Side-chain recognition between a nanobody and a Flavobacteriaceae sorting domain

The surface covered by this nanobody was a face of β-strands and its bordering loops on a secretion system C-terminal sorting domain-containing protein from Flavobacteriaceae. All structures here were predicted, and the binding outcomes were computed from them rather than measured.

Target sequence: MKHLYLVLFFVFSTVVAFGQDAKNSSDIEGLKLYPNPVTSGKIYISTKKNAPKKILIFDVLGNKALETKLIGKELNLSNLDAGVYVIRVFEKDKVATRKLIIK

Starting nanobody, numbered sequentially rather than by an antibody scheme: EVQLVESGGRLVRTGGSLRLSCAASGDTFGIFFMGWFRQAPGKEREVVAEITVLAGTTWHADFVKGRFTISRDNAKNTVYLQMNSLKPEDTAVYYCAAIRFGPDGRGEDHWGQGTQVTVSS

The target's strands presented the hydrophobic L56, F58, V86, F90 and V95 alongside the basic R88, R98 and K99. Loops at N24 to D27 and D59 to K64 flanked this face. Each variant was made from, and compared with, the best design so far, called the incumbent.

In the starting binder, E50->I in CDR2 was predicted to reduce binding severely. E50 had formed a salt bridge with target R88, whereas the isoleucine variant could not be placed on the target with confidence. Its contacts were therefore unknown, but depriving the arginine of its counter-charge was a likely cause.

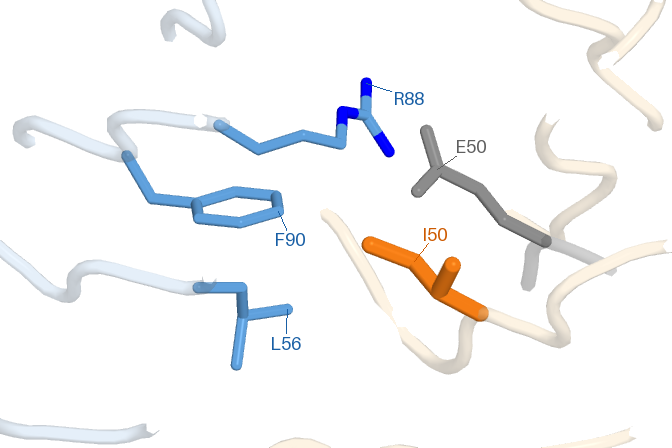
Binder mutation E50->I, with the old side chain in gray, the new one in orange, and target L56, R88 and F90 in blue. Each close-up shows one of several predicted models, with close polar atoms joined by dashes; the description keeps to bonds found in a majority of the models.

When G107->P was introduced into CDR3, predicted binding was essentially unchanged. The glycine's backbone hydrogen bond with target T97 gave way to glancing contacts with target A22, S25 and T97. The binder shifted, losing the backbone bond from its G105 to target K99 and the salt bridge from its R106 to target D27. R106 also moved away from the like charge of target R98, which may have offset those losses. The mutation was not retained.

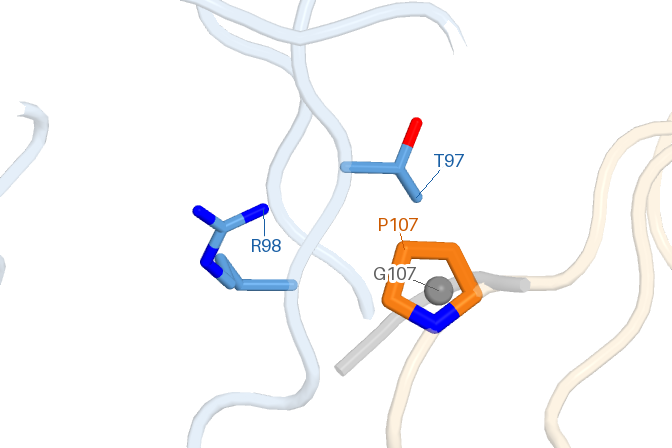
Binder mutation G107->P beside target T97 and R98.

The F32->Q variant, altered in CDR1, was modelled as an impaired binder. F32 had rested against target F58, V60, G62 and V86, but glutamine only grazed V86, probably being too polar for this patch. The binder moved, and although its I99 gained contact with target R88, it lost the E44 salt bridge to target K94, the G105 bond to target K99 and the packing of R106 against target R98.

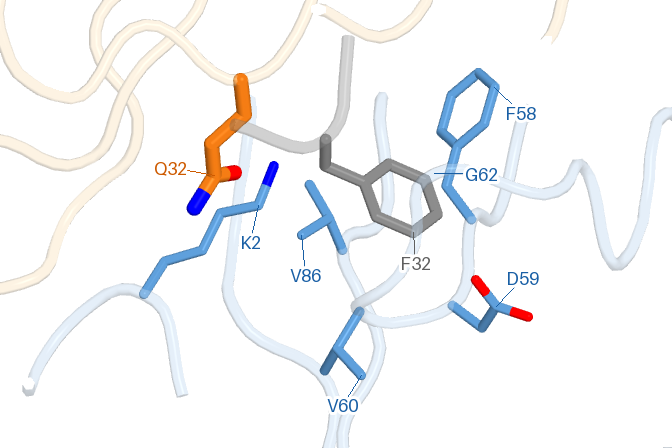
Binder mutation F32->Q with target residues including F58, V60, G62 and V86.

The expected effect of T52->L + R106->Q on affinity was strongly detrimental. Binder T52 had fitted against target F58 and G62 and hydrogen-bonded to the G62 backbone, while binder R106 had paired with target D27. No reliable arrangement emerged for the variant. Leucine lacked the hydroxyl and glutamine the charge behind those polar contacts, but the loss could not be assigned to either alone.

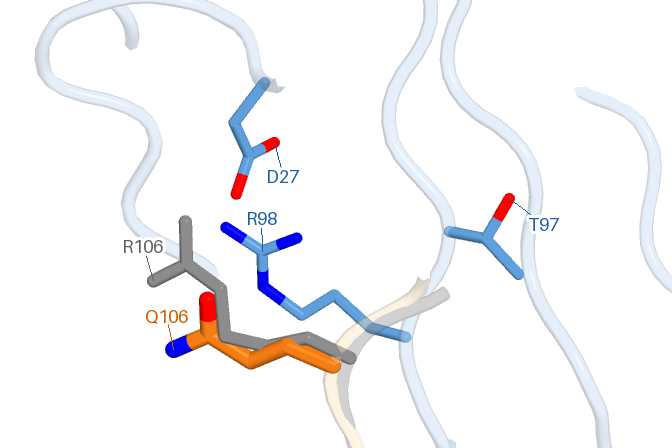
Binder mutation R106->Q beside target D27, T97 and R98.

In CDR2, T57->S did not appreciably alter computed binding. Serine kept the threonine's hydrogen bond to the backbone of target G62, and binder F37 gained a contact with target S26. The threonine methyl group thus appeared dispensable while the hydroxyl remained. The starting design stayed the incumbent.

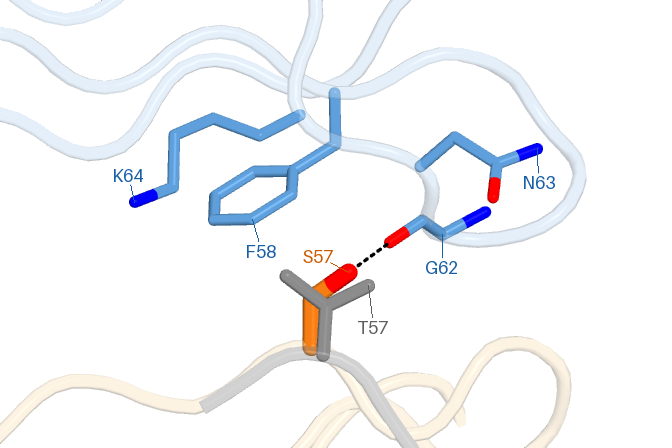
Binder mutation T57->S with target F58, G62, N63 and K64.

When T57->H was introduced at the same position, predicted binding weakened. Histidine merely brushed target G62 and K64, and the hydrogen bond was gone. Taken with the serine result, this suggested that a short hydroxyl side chain could reach the loop backbone in a geometry that the larger imidazole could not reproduce.

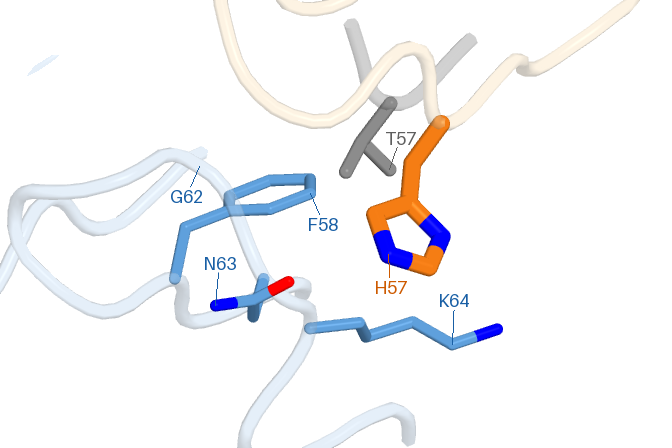
Binder mutation T57->H with target F58, G62, N63 and K64.

For D109->T in CDR3, the computed verdict was an improved binder, and it became the incumbent. Aspartate had made only faint contact with target A22, N24 and S26, and threonine lay just as lightly against target K23 and S26. These contacts did not explain the gain. One possibility was that a neutral residue was easier to desolvate than a carboxylate with no partner.

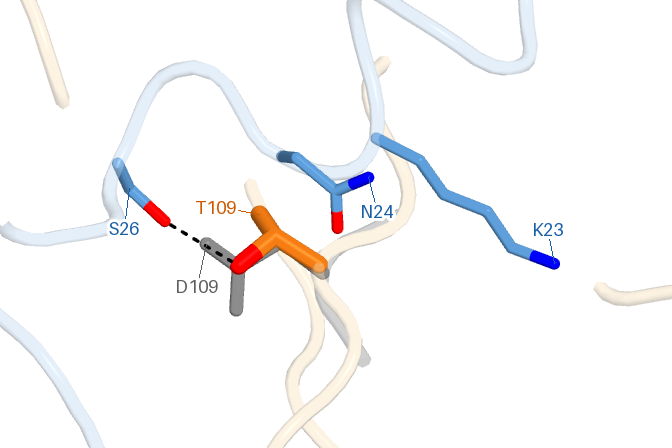
Binder mutation D109->T near target K23, N24 and S26.

The effect of F32->N on the new incumbent's predicted affinity was detrimental. Asparagine found no lasting contact where the phenyl ring had covered target F58, V60, G62 and V86. Both amide side chains had now fallen short here, supporting the inference that the patch favored a large nonpolar partner.

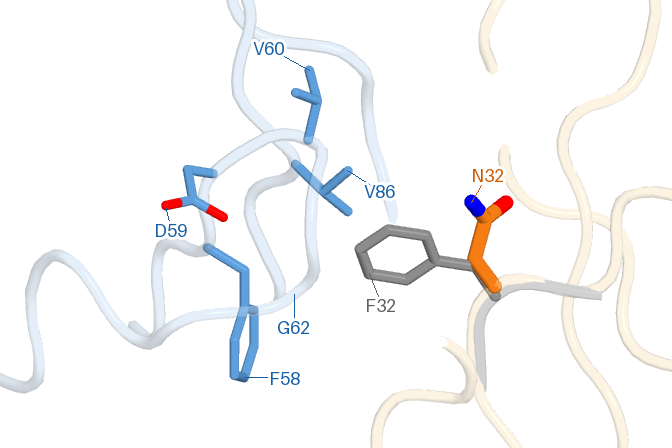
Binder mutation F32->N with target F58, D59, V60, G62 and V86.

In this binder, R106->E + T109->Y reduced modelled binding. R106 had lain against target R98 despite their like charges, and glutamate preserved the packing without the repulsion. Tyrosine replaced the threonine's marginal contacts by settling on target S26 and hydrogen-bonding to target R88 and T97. Both changes looked locally favorable, so the contacts left the decline unexplained, and neither mutation was tested alone.

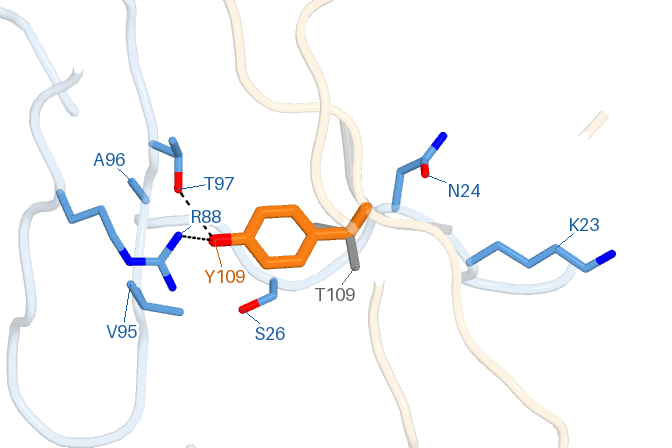
Binder mutation T109->Y with target residues including S26, R88 and T97.

When F101->L was introduced into CDR3 of the incumbent, predicted binding improved. Phenylalanine had spanned target V86, T97, R98 and K99, whereas leucine lay against only R98 and K99. The smaller, flexible side chain may have fitted better along the aliphatic stems of these basic residues, although the contacts alone did not establish why it was preferred. L101 was carried forward with T109.

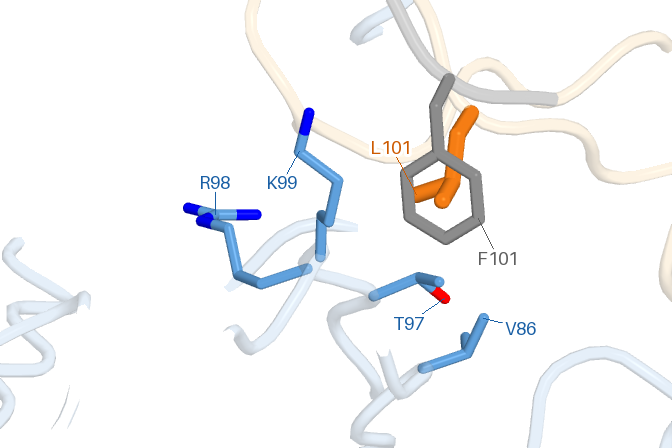
Binder mutation F101->L with target V86, T97, R98 and K99.

The A55->W variant in CDR2 was predicted to be a greatly impaired binder. Alanine had nestled against target G62 and N63, with its backbone hydrogen-bonded to that of target L61. Tryptophan still bonded to the L61 backbone and leaned on L61 and N63, but no longer on G62. The indole was probably too bulky for the close approach of the two loops.

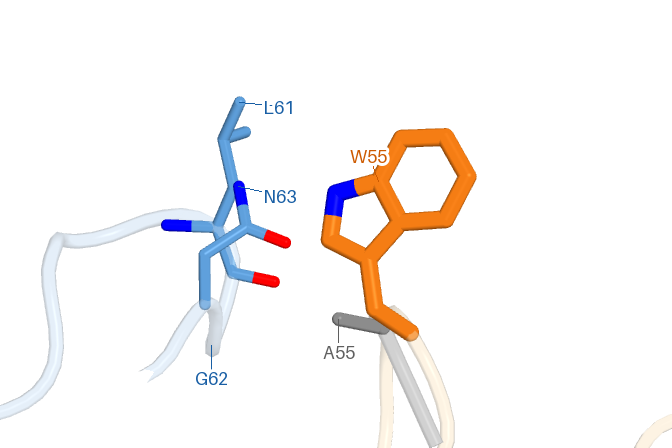
Binder mutation A55->W beside target L61, G62 and N63.

The computed effect of F32->S + L54->F on affinity was highly detrimental. Serine made no persistent contact with the target patch that F32 had covered, and phenylalanine at binder position 54 only skimmed target L61, where leucine had packed. The earlier substitutions of F32 made the loss of its ring a plausible contributor, but the share due to L54->F remained unknown.

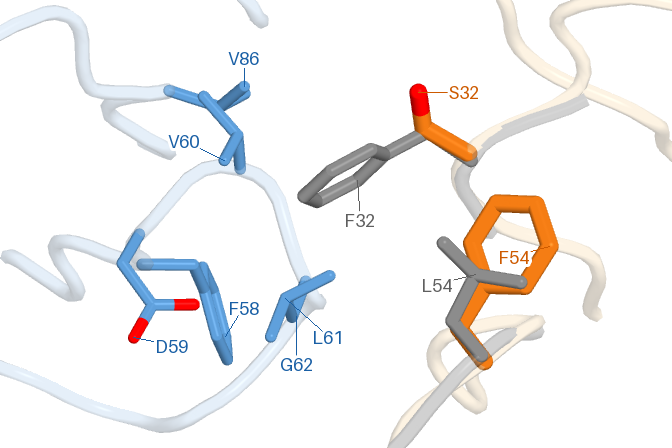
Binder mutations F32->S + L54->F with target F58, D59, V60, L61, G62 and V86.

In the binder's CDR3, I99->F sharply reduced predicted binding. The incumbent's isoleucine rested on target T97, while phenylalanine held no stable contact with the target. The losses extended further: binder L101 left target R98, and target S26 lost the hydrogen bond from binder T109 and the packing from binder W111 that the incumbent by then provided. This spread suggested that the ring disturbed the seating of CDR3.

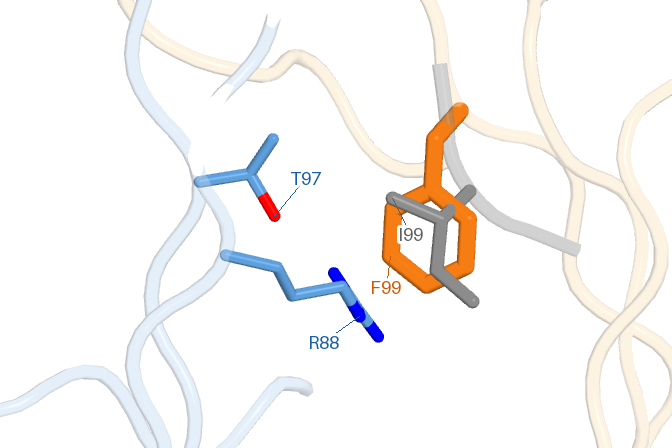
Binder mutation I99->F near target R88 and T97.

When G105->D + T109->I was introduced into the incumbent, modelled binding weakened. Aspartate retained the glycine's backbone bond with target K99 and added packing and a salt bridge to that lysine. Isoleucine touched target S26 but lacked the threonine's hydrogen bond to it, and binder W111 lost its contact there. The losses at S26 may have outweighed the new ion pair, or replacing glycine may have strained the loop; the variant could not distinguish these explanations.

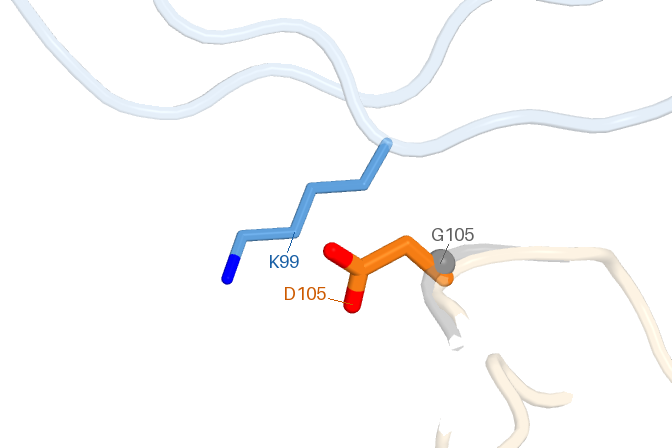
Binder mutation G105->D beside target K99, with the old binder superimposed on the new pose.

For E50->D + I99->T, the predicted verdict was an improved binder, and both mutations passed into the incumbent. Aspartate preserved the salt bridge with target R88, and threonine preserved the packing against target T97. Each side chain became smaller while keeping its partner, which may have allowed a closer fit. The unchanged contacts did not reveal the source of the gain, and neither mutation could be credited separately.

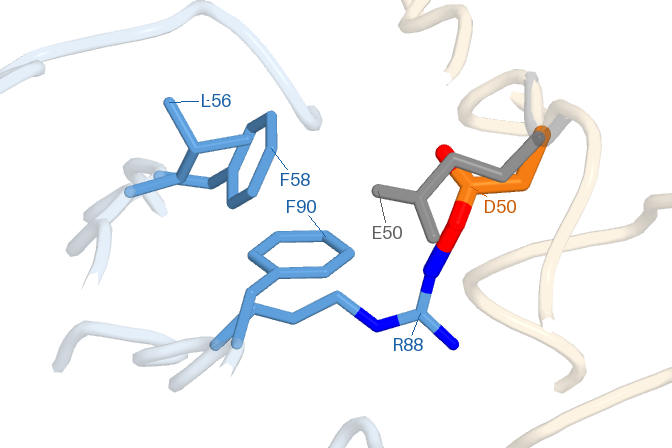
Binder mutation E50->D with target L56, F58, R88 and F90.

The expected effect of W59->V + L101->Q on affinity was detrimental. Binder W59 had covered target L56 and F90, but valine reached only L56. Glutamine kept the leucine's contact with target K99 and lost that with R98. Elsewhere, binder T57 gained packing against target K64, and binder E46 came near the like charge of target D93. Reduced nonpolar coverage at either mutated site was a reasonable explanation, and the incumbent stood.

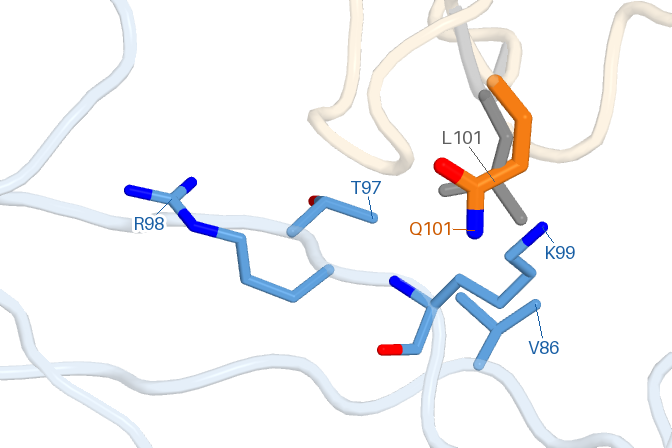
Binder mutation L101->Q with target V86, T97, R98 and K99.

The best design overall carried E50->D + I99->T + F101->L + D109->T. It was predicted to bind far better than the starting nanobody, and its interface was modelled with confidence.

Final sequence: EVQLVESGGRLVRTGGSLRLSCAASGDTFGIFFMGWFRQAPGKEREVVADITVLAGTTWHADFVKGRFTISRDNAKNTVYLQMNSLKPEDTAVYYCAATRLGPDGRGETHWGQGTQVTVSS

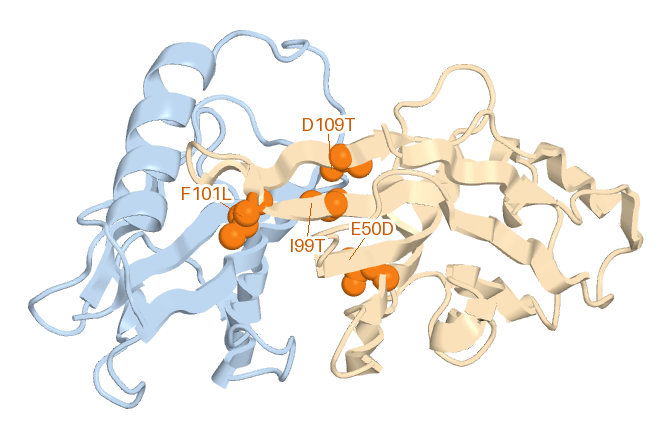
The whole final complex, with the target in pale blue, the binder in pale orange, and the side chains that differ from the start as orange spheres.

Overall, the predictions favored a binder that covered the target's hydrophobic strands and supplied an acid for target R88. Binder position 32 favored phenylalanine over polar residues, and position 50 accepted glutamate or aspartate, the latter appearing in the best design. Binder F33 and W59, with framework F37 and V47, completed the nonpolar cover, although their individual contributions were not isolated. Against the target loop around G62, the preferred CDR2 residues were compact and bonded to its backbone: alanine at 55, threonine or serine at 57, and the retained threonine at 52.

In CDR3, the favored arrangement placed binder T99 on target T97, L101 along target R98 and K99, and the neutral hydroxyl of T109 at target S26. Binder G105 and G107 paired with the target's strand backbone, though proline was tolerated at 107. The predictions argued against removing the acid at binder position 50, making position 32 polar, or placing bulky rings at 55, 57 or 99. An added salt bridge or hydrogen bond was no assurance of better predicted binding, and the best design was reached with side chains of similar or smaller size.